Interviewer: A tryptophan on a short helical stretch marks this site on the target, an SRPBCC family protein from Glutamicibacter. The binder is a nanobody, numbered sequentially rather than by an antibody scheme.

The target sequence: MVDVSTSIVIDRPLSMVAGYTMNPLNAPAWYRNIRSVRRLDQNDFGVGSRTAFEARFLGRDLSYTYEVTSMLEDEELVMATAQSPFPMRTTYRFEAMGPTATRVQSAQ

The starting nanobody: QVQLVETGGGLVQPGGSLRLSCTASGFDLVFRSTTWYRQAPGKQRELVAVIEALFGNTNYTDSVRGRFTISRDNTKNMVYLQMNSLKPEDTAVYYCNVIGSDSWGQGTQVTVSS

In silico complex, binder last:
């Protein structure tokens, strides 16, 4: 079982950091275990949107589908498995630390 | 469009230290995983250290673990490689690059004389 919470302050404005982080297509840039990400919906990204992930966990390939269960602009993104060998959940939260700094929290 | 410049190389005695710098123009290193590579004469370019985008998780090839430290300064848009306890085997040209880039800088020469 992996239950990891991580926090960092990035010297960039809230909307830039949140916009980057809340786009699941960017996830391979900061999680090296994620090999590919593909949107499954053609509509605007939001609650109910599904994204397919291919990753490596504990030396094994893992394919899963995440669904957005909560999305608050510049504040929060929660995704949880819609199809997976086991349940998983990822939460991102964002907080402005000033006009040019943002705290990002990730829980998995 | 990716432009990367490596600096900080030089000649050092075994056991010495150097700090390499990677600077980027045209994008933010906080949003791209950055990797230091090295290439010794007659050898293939090999991975040395990685710092991931955003949260800055790090990883190292076994031969440098415990001696080298990769870090990022988001304010200056720079990534560093602190190289301690240098050995002759670390002699190489060192390059930084980012995920998704096929463009390479000129690199910086590190020579550890024995």
């Amino acid at each position: 079982m992996v239950d990891v919470s991580t926090s960092i302050v990035i010297d960039r404005p809230l909307s830039m950091v949140a916009g980057y982080t809340m786009n699941p297509l960017n996830a391979p840039a900061w999680y090296r275990n994620i090999r590919s990400v593909r949107r499954l919906d053609q509509n605007d990204f939001g609650v109910g949107s599904r994204t397919a992930f291919e990753a490596r966990f504990l030396g094994r390939d893992l394919s899963y589908t995440y669904e957005v269960t909560s999305m608050l602009e510049d504040e929060e993104l929660v995704m949880a498995t819609a199809q997976s060998p086991f349940p998983m959940r990822t939460t991102y939260r964002f907080e402005a630390m000033g006009p040019t700094a943002t705290r990002v929290q990730s829980a998995q | 469009q990716v432009q990367l410049v490596e600096t900080g190389g030089g000649l050092v005695q075994p056991g010495g230290s150097l700090r390499l710098s990677c600077t980027a123009s045209g994008f933010d290193l906080v949003f791209r995983s950055t990797t230091w590579y090295r290439q010794a004469p007659g050898k293939q370019r090999e991975l040395v250290a990685v710092i991931e985008a955003l949260f800055g998780n790090t990883n190292y090839t076994d031969s440098v673990r415990g001696r080298f430290t990769i870090s990022r300064d988001n304010t200056k848009n720079m990534v560093y490689l602190q190289m301690n306890s240098l050995k002759p085997e670390d002699t190489a040209v060192y390059y930084c690059n980012v995920i998704g880039s096929d463009s390479w800088g000129q690199g910086t020469q590190v020579t550890v004389s024995s």

How do they meet?

Designer: Every structure and binding effect here is inferred by computation, not observed. That tryptophan is target Trp30, and the binder's CDR2 loop surrounds it with Glu52, Ala53, Leu54 and Phe55. CDR1 reaches target Ile10, Arg12, Met16, Tyr20 and Ala29, while CDR3 rests Ile99 against target Pro28 and Ala29.

Interviewer: Binder Phe55 lies against target Thr6, Ile8, Trp30, Tyr92, Val104 and Ser106. Tyrosine in place of Phe55: keep or toss?

Designer: Toss; predicted binding is far worse. No reliable bound arrangement emerges, so the new contacts are unknown. Tyrosine adds only a hydroxyl, which may lack room or a hydrogen-bond partner here.

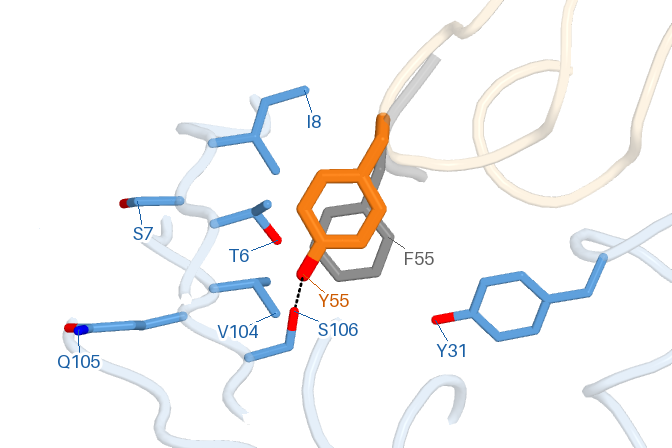
Tyrosine in place of binder Phe55, with the old side chain gray, the new one orange, and target Thr6, Ile8, Val104 and Ser106 blue. Each close-up shows one of several predicted models, with close polar atoms joined by dashes; the text follows the consensus of the predictions, so the two can differ.

Interviewer: Give me a call on isoleucine in place of Phe55, facing that same patch: keep, cut or indifferent?

Designer: Cut; modelled binding falls sharply, again without a trustworthy placement. Isoleucine is hydrophobic but shorter and branched, so it probably cannot cover what the flat ring covers.

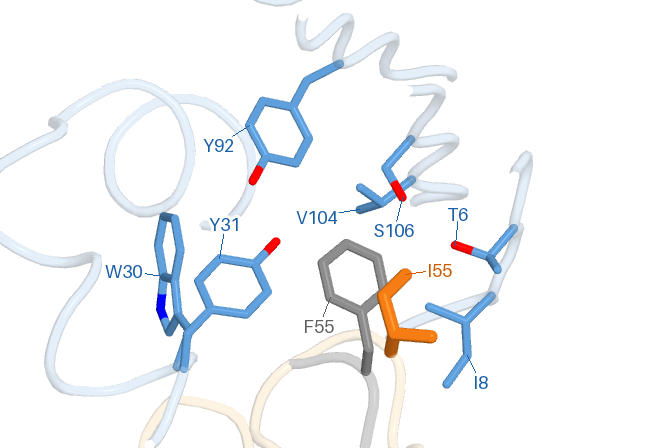
Isoleucine in place of binder Phe55, with target Thr6, Ile8, Trp30 and Val104.

Interviewer: Binder Leu54 touches target Tyr20, Thr21 and Trp30. Is glycine in place of Leu54 an improvement?

Designer: No, a large predicted regression, and the complex is too uncertain to describe. Removing the side chain likely empties the space between two target aromatics and loosens the loop.

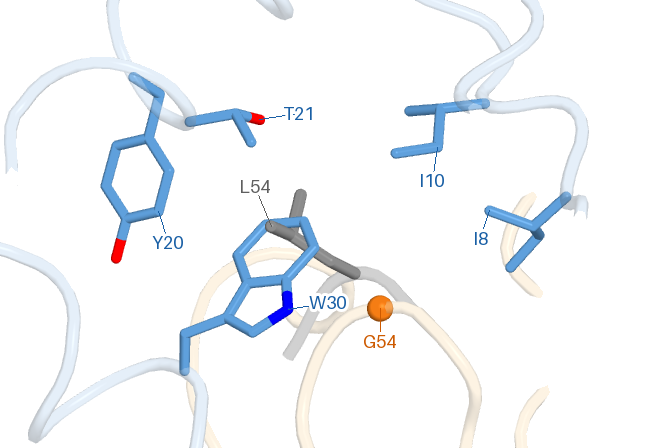
Glycine in place of binder Leu54, with target Tyr20, Thr21 and Trp30.

Interviewer: In CDR1, Ser33 hydrogen-bonds to the backbone of target Ala29. Does valine in place of Ser33 weaken or strengthen the grip?

Designer: It weakens the predicted grip. Valine makes a backbone-to-backbone bond with target Ala29 and touches Trp30, Tyr31 and Arg32. Binder Ala53 switches its backbone bond from target Ala29 to Trp30, while binder Phe31 loses target Met16 and binder Glu52 loses Trp30. Those shifts may cost more than the new packing earns.

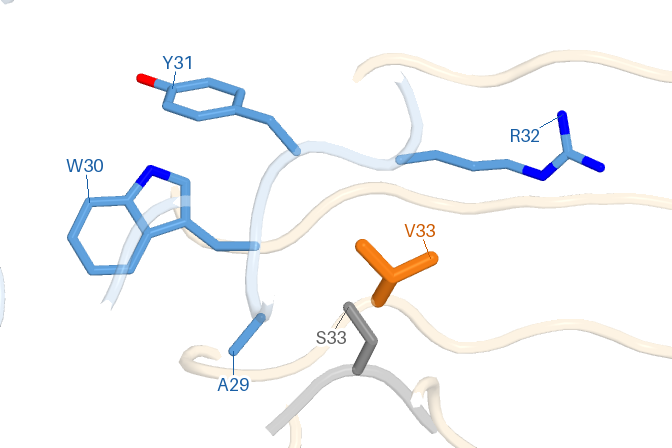
Valine in place of binder Ser33, with target Ala29, Trp30, Tyr31 and Arg32.

Interviewer: Asp28, also in CDR1, forms a salt bridge with target Arg12. Does glutamine in place of Asp28 do anything to binding?

Designer: Yes, it is predicted to weaken it greatly, leaving no dependable structure. A neutral amide cannot form that salt bridge, which may be part of the reason.

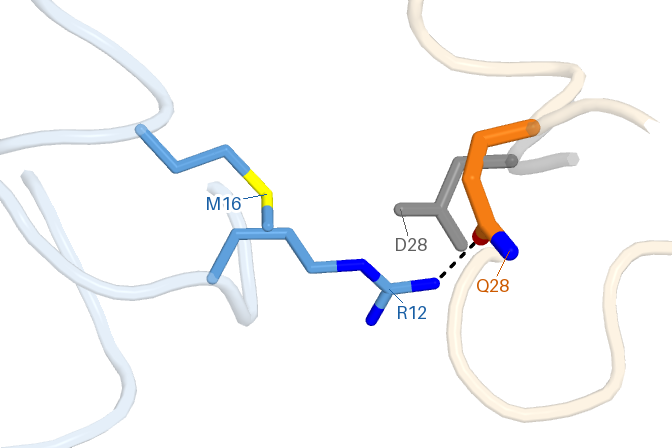
Glutamine in place of binder Asp28, with target Arg12 and Met16.

Interviewer: Back to binder Ser33 and its bond to target Ala29. Phenylalanine in place of Ser33: keep or toss?

Designer: Toss; computed binding worsens. The ring leans on target Ala29 and Arg32, but the hydrogen bond is gone, and the added bulk apparently does not compensate.

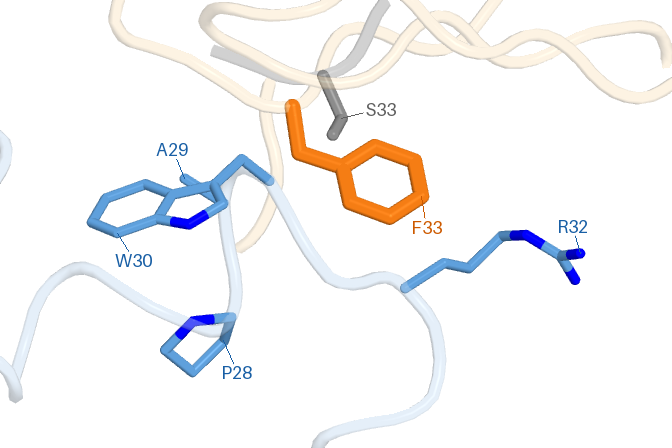
Phenylalanine in place of binder Ser33, with target Pro28, Ala29, Trp30 and Arg32.

Interviewer: Your call on glutamate in place of Asp28, the binder's partner for target Arg12: keep, cut or indifferent?

Designer: Cut; expected binding is much worse, and the binder's position is unresolved. The charge is unchanged, so charge alone seems insufficient. Glutamate and glutamine are both one carbon longer than aspartate, suggesting that its short reach matters.

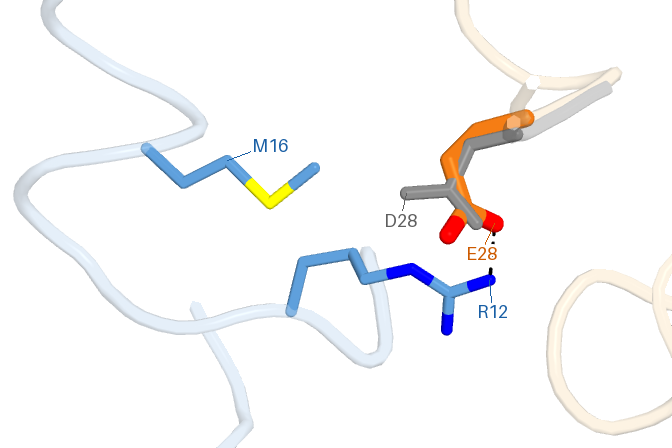
Glutamate in place of binder Asp28, with target Arg12 and Met16.

Interviewer: Val30 in CDR1 rests on target Ile10. Does isoleucine in place of Val30 improve binding?

Designer: No, it is a predicted regression. The extra carbon might crowd this spot, but there is no reliable set of contacts to explain the result.

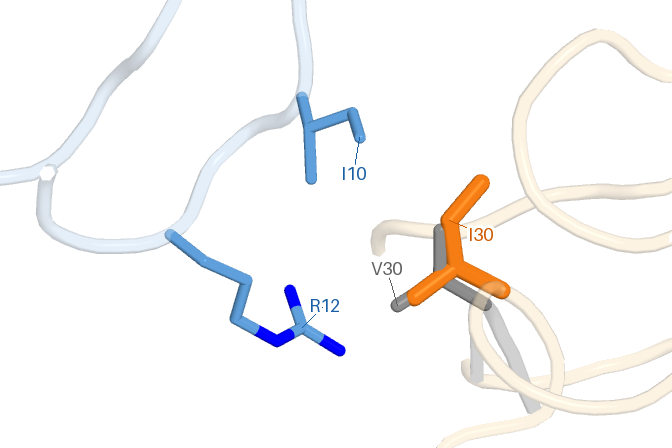
Isoleucine in place of binder Val30, with target Ile10 and Arg12.

Interviewer: Asn59 in CDR2 lies against target Arg32. Would tyrosine in place of Asn59 loosen or tighten the hold?

Designer: It tightens the modelled hold, and this variant replaces the starting design as the running best. Tyrosine still touches target Arg32, while binder Val30 gains target Arg12 and binder Phe31 gains target Val17. Aromatic rings often sit well against arginine, though the benefit could also come from those distant adjustments.

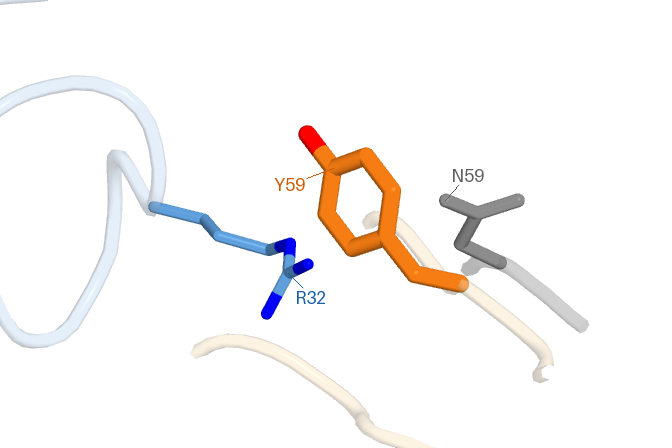
Tyrosine in place of binder Asn59, with target Arg32.

Interviewer: So Tyr59 carries forward. Binder Ala53 touches target Ala29 and Trp30 and shares a backbone hydrogen bond with Ala29. Does phenylalanine in place of Ala53 make any difference?

Designer: Yes, predicted binding weakens. The ring reaches target Tyr20, Trp30 and Tyr31, but the Ala29 bond disappears, as does binder Glu52's bond to the backbone of target Arg32. A bulky group probably displaces the loop from those partners.

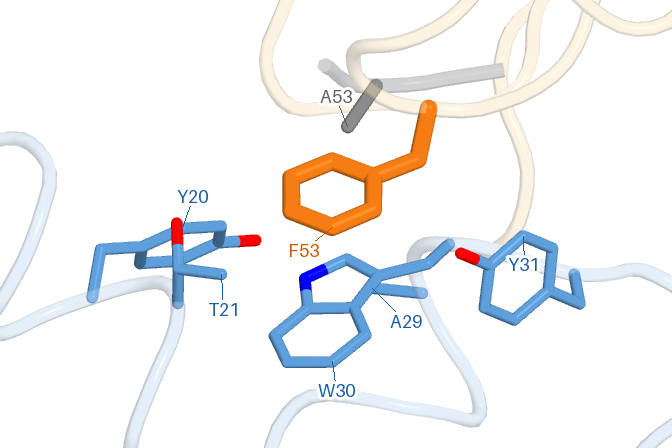
Phenylalanine in place of binder Ala53, with target Tyr20, Ala29, Trp30 and Tyr31.

Interviewer: In the running best, Phe55 contacts target Thr6, Ile8, Trp30, Val104 and Ser106. Isoleucine in place of Phe55, now alongside Tyr59: keep or toss?

Designer: Toss; computed binding is far poorer. Isoleucine only grazes target Thr6 and Ile8, and binder Glu52 loses its packing against target Arg32. This supports the idea that it takes the ring to span from Trp30 to the target's strands.

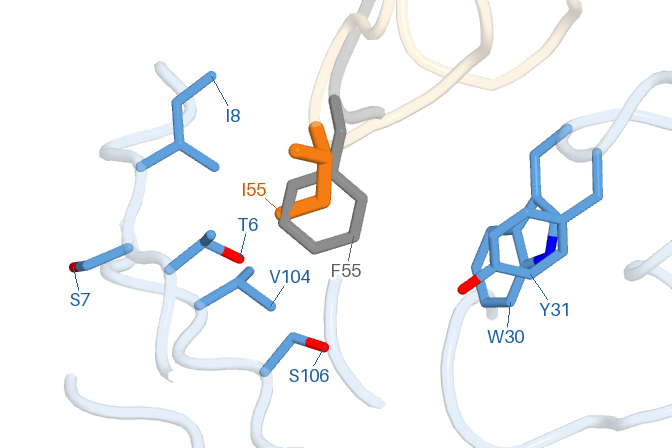
Isoleucine in place of binder Phe55, with target Thr6, Ile8, Trp30, Val104 and Ser106.

Interviewer: Give me a call on proline in place of Ala53, where the binder meets target Ala29 and Trp30: keep, cut or indifferent?

Designer: Cut; predicted binding drops steeply. Proline touches target Trp30 but loses Ala29, and binder Glu52 again loses its bond to target Arg32. Proline has no backbone amide hydrogen to donate and restricts the loop's shape, and either could be responsible.

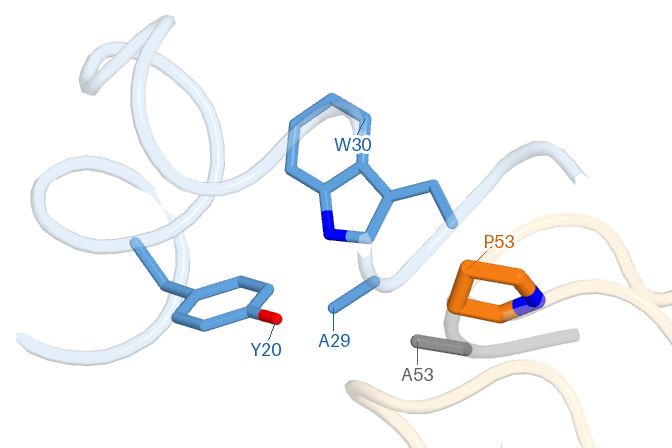
Proline in place of binder Ala53, with target Tyr20, Ala29 and Trp30.

Interviewer: Binder Tyr59 leans on target Arg32. Is the variant with arginine in place of Tyr59 an improvement?

Designer: No, a regression in modelled binding. The new arginine still touches target Arg32, bringing two positive charges close, and binder Glu52's bond to that residue's backbone is lost. Repulsion is the likely cause.

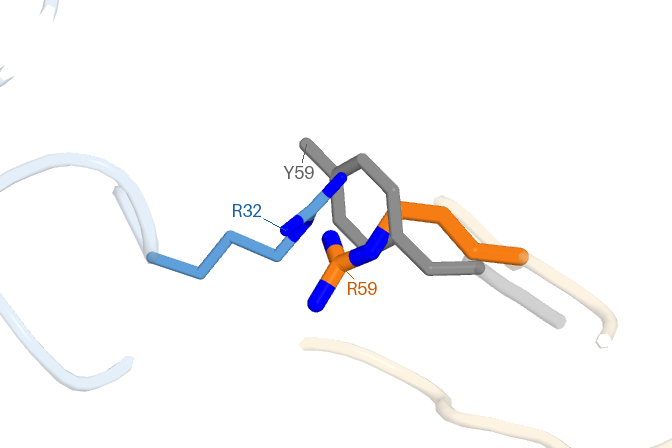
Arginine in place of binder Tyr59, with target Arg32.

Interviewer: Binder Ala53 still bonds to target Ala29 and touches Trp30. Does glycine in place of Ala53 weaken or strengthen the grip?

Designer: It strengthens the predicted grip, so Gly53 joins Tyr59 in the running best. Glycine's backbone bonds to that of target Trp30. Binder Ser33 gains bonds to the backbones of target Ala29 and Trp30, and binder Val50 reaches target Arg32. Some packing goes, including binder Leu54 against target Tyr20, but dropping the methyl plausibly lets the two backbones fit together better.

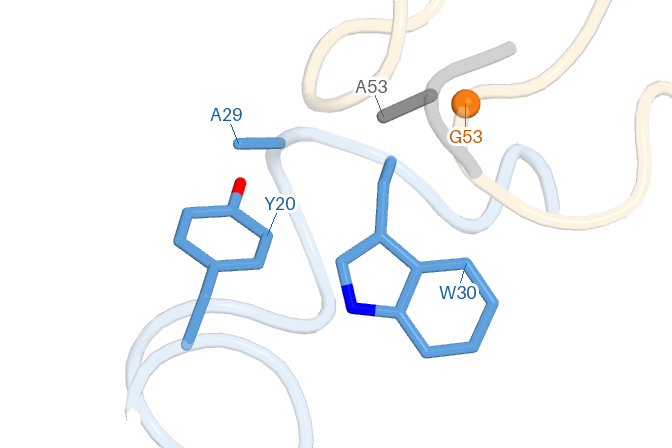
Glycine in place of binder Ala53, with target Tyr20, Ala29 and Trp30.

Interviewer: Does phenylalanine in place of Tyr59, the binder's ring against target Arg32, do anything at all?

Designer: Not really; expected binding is about the same, and tyrosine stays. Phenylalanine keeps the contact with target Arg32, so the hydroxyl appears dispensable.

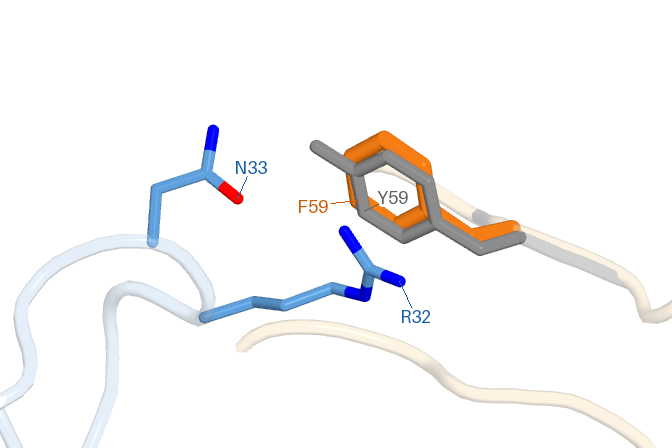
Phenylalanine in place of binder Tyr59, with target Arg32 and Asn33.

Interviewer: At that same contact, alanine in place of Tyr59: keep or toss?

Designer: Either; predicted binding is essentially unaffected, and the running best retains tyrosine. Alanine hardly reaches target Arg32, but binder Glu52 gains a salt bridge to it, which may make up the difference. A ring therefore seems optional here, at least with Gly53 present.

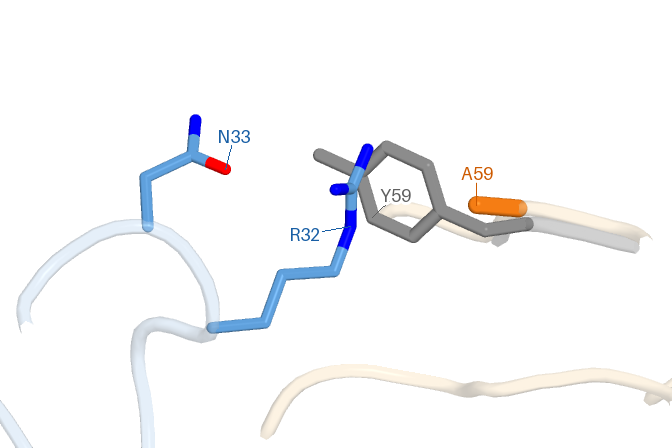
Alanine in place of binder Tyr59, with target Arg32 and Asn33.

Interviewer: Binder Ser33 now bonds to the backbones of target Ala29 and Trp30 and rests against Trp30. Your call on isoleucine in place of Ser33: keep, cut or indifferent?

Designer: Keep; computed binding improves, making this the running best. Isoleucine gives up the bond to target Trp30, retains the backbone bond with Ala29, and lies along Ala29, Trp30, Tyr31 and Arg32. Valine makes similar contacts yet hurts the starting design. Perhaps Gly53 makes room for a branched neighbour, but side chain and background both differ, so their effects cannot be separated.

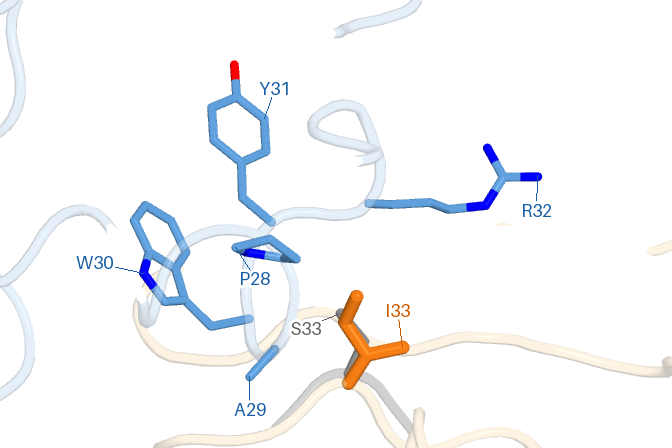
Isoleucine in place of binder Ser33, with target Ala29, Trp30, Tyr31 and Arg32.

Interviewer: Which design is best overall?

Designer: The one with isoleucine in place of Ser33, glycine in place of Ala53 and tyrosine in place of Asn59. With those changes it is predicted to bind far better than the start, and its interface is modelled with confidence.

Its sequence: QVQLVETGGGLVQPGGSLRLSCTASGFDLVFRITTWYRQAPGKQRELVAVIEGLFGNTYYTDSVRGRFTISRDNTKNMVYLQMNSLKPEDTAVYYCNVIGSDSWGQGTQVTVSS

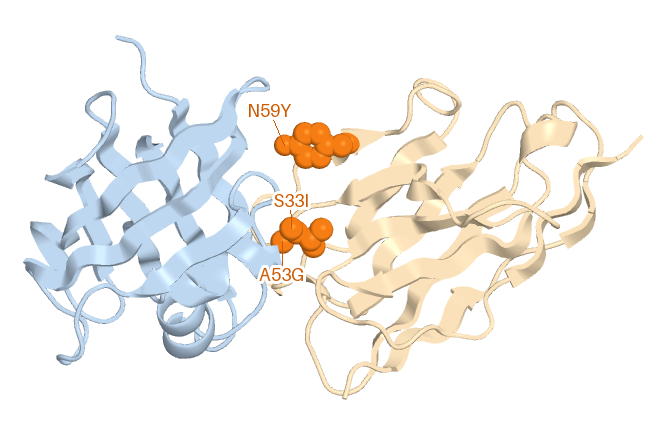
The final complex, with the target pale blue, the binder pale orange and the changed side chains as orange spheres.

Interviewer: What does this target want from a binder?

Designer: The predictions favor a hydrophobic centre around target Trp30, with binder Phe55 bridging to the strands and Leu54 beside it. They also favor a short acid, binder Asp28, opposite target Arg12, and binder Val30 against target Ile10. Binder Phe31 covers the helix bearing target Met16 and Tyr20, though no variant tests it.

Along target Ala29 to Arg32, they favor close backbone pairing, with glycine at binder position 53 and, in that setting, isoleucine at 33. Binder position 59 is more forgiving: tyrosine beats asparagine, and phenylalanine or alanine does about as well as tyrosine.

On the binder, they argue against adding a hydroxyl or losing the ring at 55, stripping the side chain from 54, lengthening 28 or 30, putting phenylalanine at 33 or 53, using proline at 53, and setting a positive charge at 59 beside target Arg32.